# Sequence changes in a minibinder against a DUF4157 protein

The target is a DUF4157 domain-containing protein from Armatimonadota.

Target sequence: MSWWCALSPDARLDEAITLIATVPGYEAVAAHLRRCTIRYVPTLEDRGQVTRFTGVILIGPEALYQGVVGLAETLVHEEYHTRQHPLLKTHSFWSGVFTRTDVMARYERPAYQAAADFLDSLARTHPEHAEEAQAEAELVRASYTSLYGLDP

Starting binder: MLTEEQKAEIFRLDMELMNNPDLRDDDELEAIMESIFRAANGGDVDRALRLLERYKEYRAEVLAAAQ

A model of the two together, with the target as the first chain:
């Protein structure tokens, strides 16, 4: 059992943001996350979400209880969503429900790309995390392809 | 498959969520609604309908508390 497994939700989030801050080029992302409201929602069935009008990052148990690399990836993904217009999200979700369109991919694709790029950079700069970050980047890219049917 | 009536209900509830200040700022309602959309988009109709019922129950609590 590692020290990571004993941390509270807030402490896990803090450690993940701290990791992001150590990756060159992601200092601003980490600083922005420090200004965001981030809440653990134990009933959240998704890994993470950003509320449309309050801009709150919500983190579910699946994301919170993975390792620090995976949680950092989720936070980078959700940080990207904080910069997207809420009407893009609304339009994308409605198009996904009523049509089989790639509009949902338009909302999600850049967030998946941001997370994968972060993991690539983490792998290059942090030997202690490199194997895990490479594996997570492959999963992020595979998950996007599986969910939206688009090749990278 | 979600019926056209069920899709219309989800649409009306989402429009209400976006336009009603008593509901719009509730992070839990927003979370449930997004999860409904994600379940529906993934073809998991049973999960979408379960979440829809949970949304309506919590919505009623939020509106009651706003009185």
């Amino acid at each position: 059992m590692s020290w990571w497994c004993a941390l509270s939700p807030d402490a896990r989030l803090d450690e993940a943001i701290t990791l992001i801050a150590t990756v060159p080029g992601y200092e601003a992302v980490a600083a922005h996350l420090r200004r965001c409201t981030i809440r653990y929602v134990p009933t959240l069935e998704d890994r993470g979400q950003v509320t449309r009008f309050t801009g709150v990052i919500l983190i579910g148990p699946e994301a919170l209880y993975q390792g620090v690399v995976g949680l950092a990836e989720t936070l980078v993904h959700e940080e990207y969503h904080t910069r997207q217009h809420p009407l893009l999200k609304t339009h994308s979700f409605w198009s996904g429900v009523f049509t089989r369109t790639d509009v949902m991919a338009r909302y999600e694709r850049p967030a998946y790309q941001a997370a994968a790029d972060f993991l690539d950079s983490l792998a290059r700069t942090h030997p202690e995390h490199a194997e895990e970050a490479q594996a997570e980047a492959e999963l992020v890219r595979a998950s996007y392809t599986s969910l939206y049917g688009l090749d990278p | 498959m979600l019926t056209e009536e069920q899709k219309a209900e989800i649409f009306r509830l989402d429009m209400e969520l976006m336009n009603n200040p008593d509901l719009r700022d509730d992070d839990e309602l927003e979370a449930i609604m997004e999860s409904i959309f994600r379940a529906a988009n993934g073809g998991d109709v049973d999960r979408a309908l379960r979440l829809l019922e949970r949304y309506k129950e919590y919505r009623a609590e939020v509106l009651a508390a706003a009185q």

All structures and outcomes here are computed predictions, not measurements.

## Trial 1: D27H

The binder's Asp27, in helix 3, forms a salt bridge with target Arg39, hydrogen-bonds to Thr54 and rests against Thr51 and Val56. With D27H the design ranks about the same, and the mutation is not kept.

Histidine gives up the polar bonds but reaches target Leu58, while binder Glu30 loses its hold on target Arg52. The added packing may offset these losses.

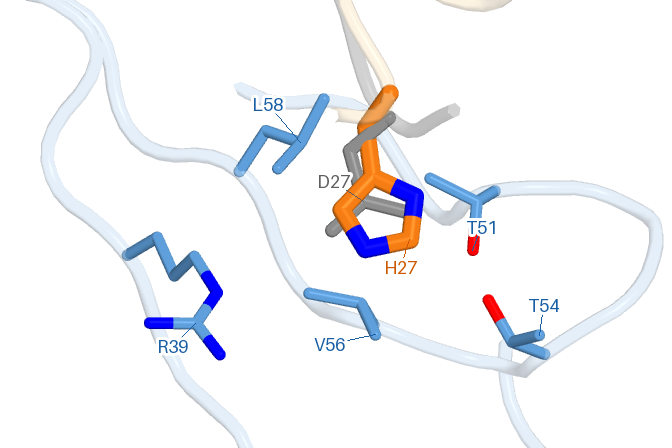
D27H beside target Arg39, Thr51, Thr54, Val56 and Leu58, with the old side chain gray, the new one orange and target residues blue. Dashes in these pictures mark polar contacts in a single prediction; the text counts only contacts that most of the models share.

## Trial 2: D14N and E34Q

Both mutations replace a binder acid with its neutral amide. Asp14, in helix 1, pairs with target Arg52 and hydrogen-bonds to Trp94. Glu34, in helix 3, pairs with target Lys89 and touches Gln49 and Phe93. The result ranks worse, so the starting design stays.

Asn14 holds only a hydrogen bond to Arg52. Gln34 hydrogen-bonds to Lys89 and the target's Val50 backbone. Either lost salt bridge, or the lost Trp94 contact, could explain the drop.

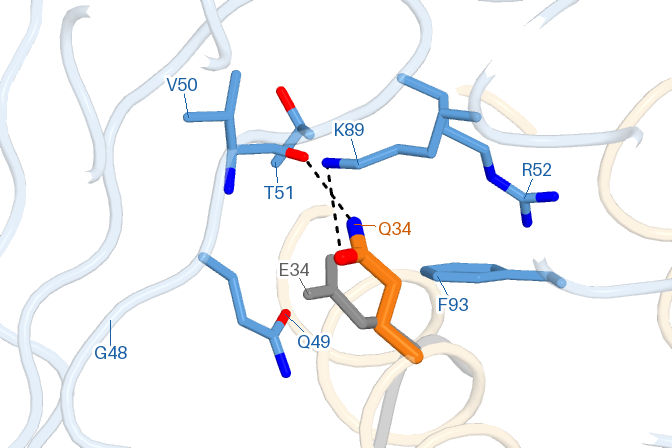
E34Q among target Gln49, Val50, Lys89 and Phe93.

## Trial 3: A40S and R50A

Binder Ala40 grazes target Val97, and binder Arg50, in helix 4, makes a salt bridge with target Glu45. The pair of mutations ranks worse and is dropped.

Ser40 also only grazes Val97, and Ala50 has no lasting contact. Binder Ser35 and Arg47 lose their bonds to target Asp46, though binder Arg38 gains one. Removing positive charge beside this acidic loop may be costly, as may placing a hydroxyl near valine.

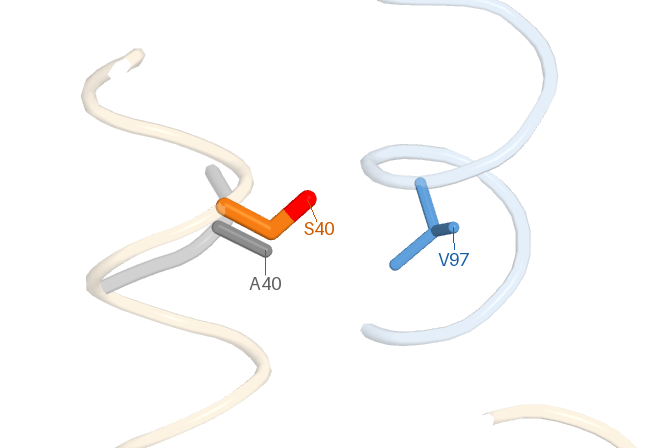
A40S next to target Val97.

## Trial 4: M15R and L17Q

In binder helix 1, Met15 has no lasting target contact and Leu17 only brushes target Arg52. The variant ranks better and becomes the best design so far, carrying both mutations forward.

Arg15 and Gln17 engage the target no more than their predecessors, and binder Arg54 loses its salt bridge to target Glu45. The contacts do not explain the gain.

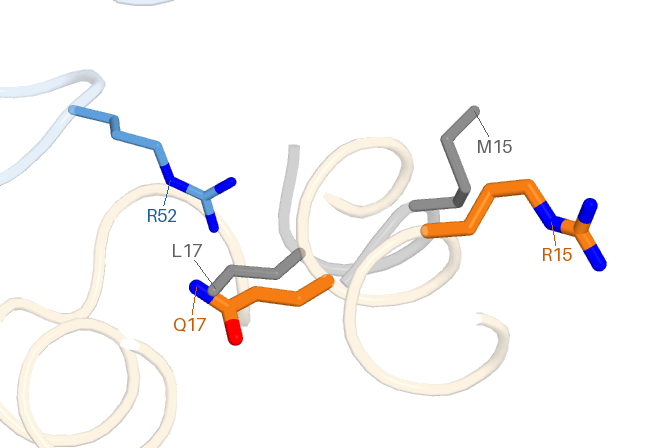
L17Q and M15R, shown with target Arg52.

## Trial 5: F11L and D14Y

Binder Phe11 lies against target Trp94 and Phe98, while Asp14 bonds to target Arg52 and Trp94. Together, F11L and D14Y rank far worse, and neither is kept.

Leu11 touches only Trp94. Tyr14 hydrogen-bonds to target Arg52 and Thr90 but cannot form a salt bridge, and binder Met18 loses contact with both. A bulky, neutral ring may suit this spot poorly, though the mutations are not separated here.

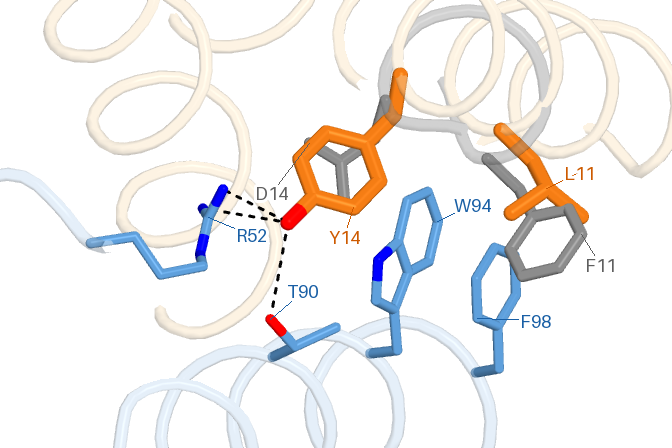
D14Y and F11L with target Arg52, Thr90, Trp94 and Phe98.

## Trial 6: E34Q

This time E34Q comes alone, replacing the binder glutamate that pairs with target Lys89 and touches Gln49 and Phe93. It ranks better and joins the best design so far.

Gln34 keeps the Gln49 and Phe93 contacts and trades the salt bridge for a hydrogen bond to the target's Val50 backbone. An amide can donate such a bond, unlike a carboxylate, and is probably easier to bury. This points to D14N as the problem in trial 2, although the background has since changed.

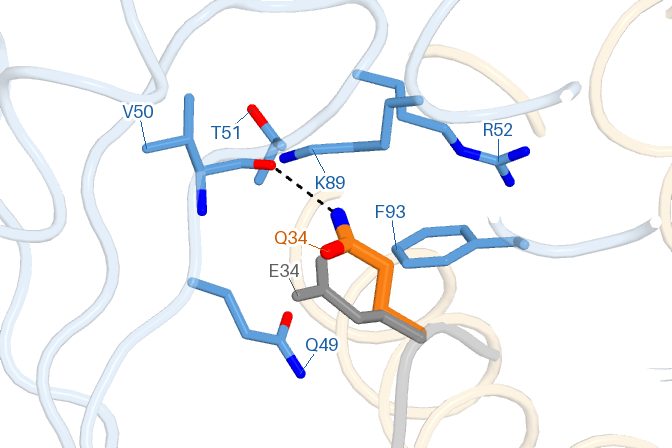
E34Q with target Gln49, Val50, Lys89 and Phe93.

## Trial 7: D25M and N41K

Binder Asp25, in helix 2, skims target Thr54. Asn41, in helix 3, touches target Gly96 and hydrogen-bonds to the Val97 backbone. The ranking is essentially unchanged, and the pair is not adopted.

Met25 settles against Thr54, and the long Lys41 reaches target Met104 and Tyr148. These gains may be cancelled by losing the Val97 bond and binder Ile10's contact with target Trp94.

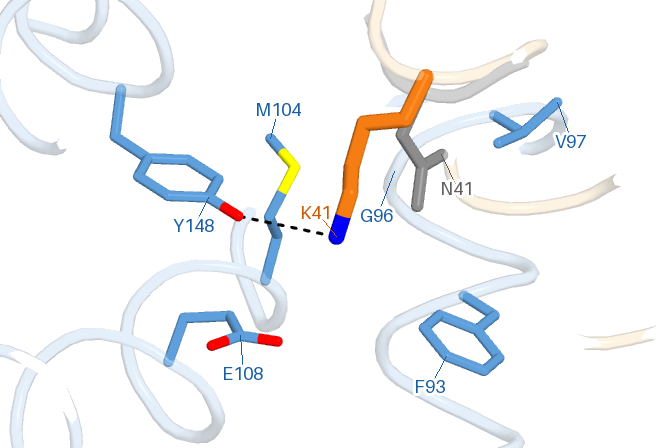
N41K near target Gly96, Val97, Met104 and Tyr148.

## Trial 8: F11L, D25M and N41K

The same pair now comes with F11L. Beforehand, binder Phe11 touches target Trp94 and Phe98, Asp25 skims Thr54, and Asn41 meets Gly96 and Val97. This combination ranks far better, and all three mutations enter the best design so far.

Leu11 nestles against target His91, Ser95 and Phe98. Binder Leu2 and Ile10 also gather around Phe98, and Asp14 switches its hydrogen bond from target Trp94 to His91. Met25 covers target Phe53 and Thr54, while Lys41 contacts Met104 and Tyr148 and bonds to the Thr101 backbone.

Comparison with trial 7 shows that F11L makes the difference in this background, perhaps because the smaller side chain lets helix 1 seat differently. Trial 5 shows that leucine does not guarantee a gain.

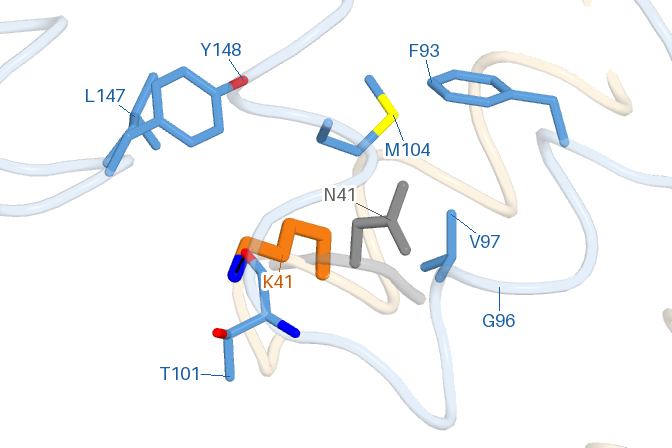
N41K with target Val97, Thr101, Met104 and Tyr148.

## Trial 9: L11A and R24D

Binder Leu11 contacts target His91, Ser95 and Phe98, and Arg24, in helix 2, leans on target Phe53. The doubly mutated design ranks worse and is set aside.

Ala11 only just reaches leucine's partners, and binder Leu2 and Ala40 lose Phe98. Asp24 still touches Phe53. Alanine is probably too small for its site, but the charge reversal at 24 may contribute.

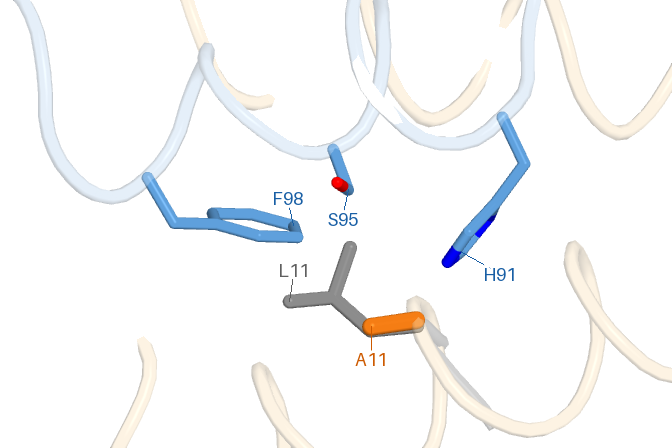
L11A facing target His91, Ser95 and Phe98.

## Trial 10: D27I, R47N and R50H

Binder Asp27 bonds to target Arg39 and Thr54. In helix 4, Arg47 forms salt bridges with target Glu45 and Asp46, while Arg50 now only brushes Glu45. The three mutations rank far worse and are discarded.

The complex cannot be modelled reliably, so new contacts are unknown. Removing charge pairs at separate sites may be too much at once. Since histidine was tolerated at 27, losing that aspartate need not be the cause.

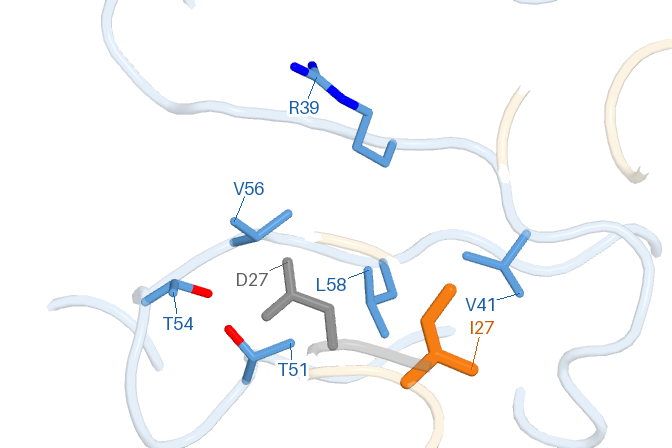
D27I with target Arg39, Thr51, Thr54, Val56 and Leu58.

## Trial 11: E30L, A31I and K41R

All three mutations fall in binder helix 3. Glu30 touches target Thr51 and bonds to Arg52's side chain and backbone, Ala31's backbone hydrogen-bonds to target Gln49, and Lys41 meets Thr101, Met104 and Tyr148. The variant ranks far worse, leaving the best design so far unchanged.

No trustworthy binding arrangement emerges. Leucine cannot reproduce glutamate's polar bonds, and isoleucine may crowd position 31, but no single mutation can be blamed.

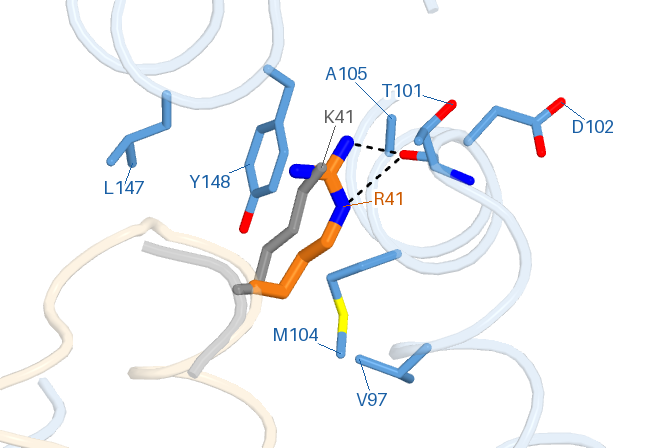
K41R near target Thr101, Met104 and Tyr148.

## Trial 12: M25T

Binder Met25 lies across target Phe53 and Thr54. On its own, M25T ranks far worse, so methionine stays.

Thr25 reaches only Thr54. Farther away, binder Leu2, Lys7 and Ile10 leave target Phe98, and helix 1 shifts back toward Trp94. Methionine's long, nonpolar chain probably helps hold the arrangement seen in trial 8, even though it brought no net gain in trial 7.

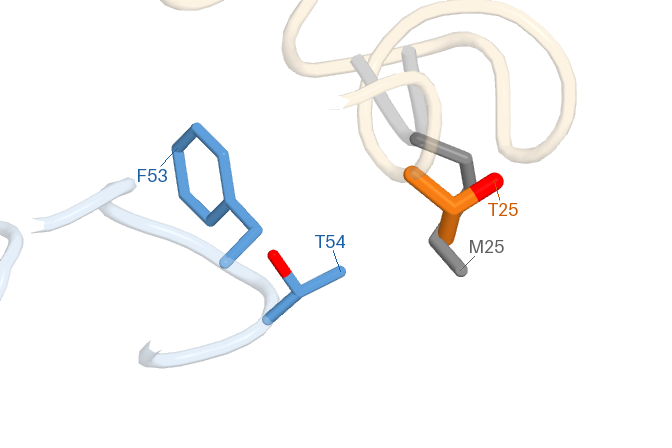
M25T beside target Phe53 and Thr54.

## Trial 13: A31V

Binder Ala31 sits close to target Gln49, hydrogen-bonding through its backbone. Valine here ranks worse and is not retained.

Val31 touches target Leu58 but loses the Gln49 bond. Binder Ser35, Arg47 and Arg54 also lose bonds to the target's Glu45–Asp46 loop. The branched side chain may wedge the surfaces apart, which would also fit the isoleucine variant in trial 11.

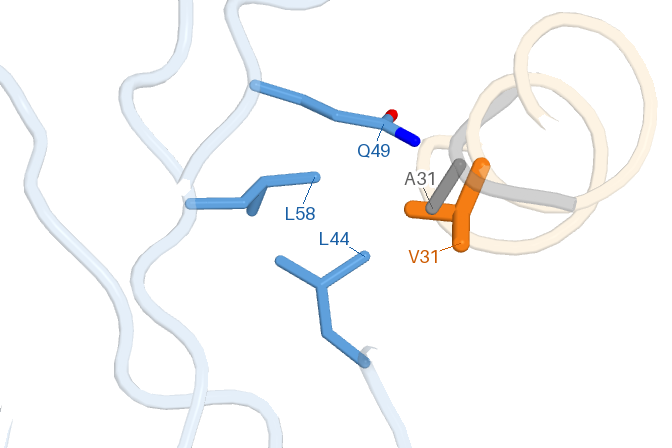
A31V among target Leu44, Gln49 and Leu58.

## Trial 14: L11Q

L11Q puts a polar side chain of similar size where binder Leu11 meets target His91, Ser95 and Phe98. The design ranks far worse, and leucine is retained.

Gln11 keeps only Phe98. Binder Asp14 and Arg15 lose target His91, and Leu2 loses Phe98. The site seems to need nonpolar character as well as suitable size.

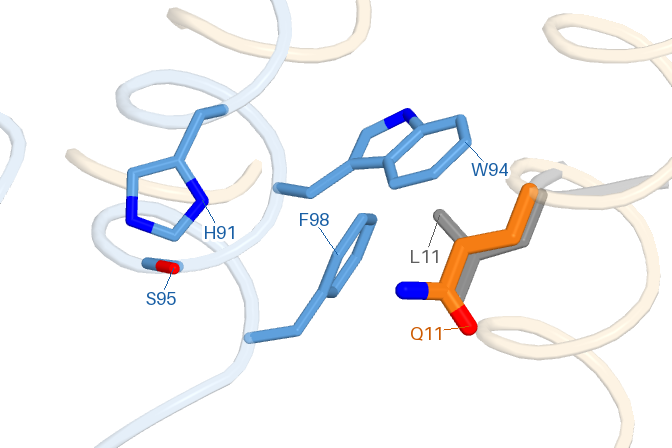
L11Q with target His91, Trp94, Ser95 and Phe98.

## Trial 15: D14Q, R50Y and L51H

Binder Asp14 pairs with target Arg52 and hydrogen-bonds to His91, while Arg50 and Leu51 lie at the fringe of target Glu45. These mutations rank far worse together, and none is carried forward.

Gln14 retains only a hydrogen bond to Arg52, and binder Leu11 loses His91. Tyr50 remains marginal, while His51 hydrogen-bonds to Glu45. Every neutral replacement at 14 has accompanied a drop, suggesting that the charge matters, although none was tested alone.

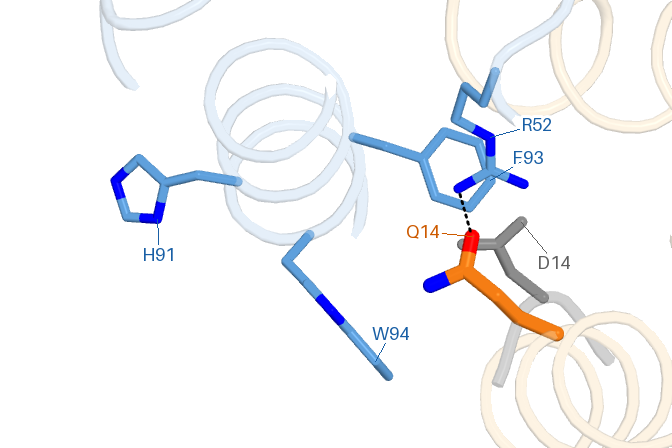
D14Q near target Arg52, His91 and Trp94.

## Trial 16: R24D and Q34E

Binder Arg24 rests on target Phe53. Gln34 contacts target Gln49 and Trp94 and bonds to the Val50 backbone. With acids at both positions the design ranks far worse, and it is not adopted.

Asp24 scarcely reaches Phe53. Glu34 regains the salt bridge to target Lys89 but loses the backbone bond. This agrees with the preference for glutamine in trial 6, though R24D may share the cost.

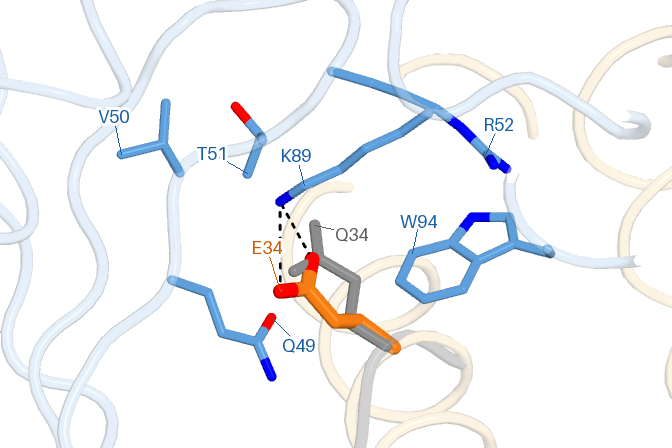
Q34E with target Gln49, Val50, Lys89 and Trp94.

## The best design

The overall best comes from trial 8 and carries F11L, M15R, L17Q, D25M, E34Q and N41K. It ranks far better than the start, and its interface is predicted with confidence.

Final binder: MLTEEQKAEILRLDREQMNNPDLRMDDELEAIMQSIFRAAKGGDVDRALRLLERYKEYRAEVLAAAQ

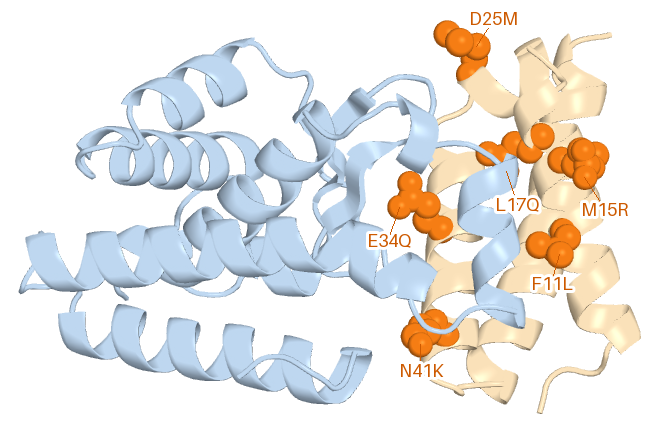
The whole final complex, with the target pale blue, the binder pale orange and side chains that differ from the start as orange spheres.

## What this target wants from a binder

The predictions favor nonpolar contact with two aromatic sites. Leucine at binder position 11 fits against target His91, Ser95 and Phe98, with binder Leu2 and Ile10 also meeting Phe98 and Phe37 resting on target Trp94 and Val97. Methionine at 25 covers target Phe53 and Thr54. These gains appear to depend on each other and come alongside Lys41, whose separate contribution is unknown.

Along helix 3, the models favor a small alanine at 31 and a neutral glutamine at 34 that bonds to the target's Val50 backbone. Elsewhere they retain complementary charges: binder Asp14 and Glu30 face target Arg52, and binder Arg38, Arg47 and Arg54 face the acids Glu45, Asp46 and Glu108. Position 27 accepts aspartate or histidine.

The clearest things to avoid are glutamine at 11, threonine at 25, valine at 31 and glutamate at 34. Evidence from combined mutations also argues against alanine at 11, a neutral residue at 14, aspartate at 24 and removing arginines from helix 4.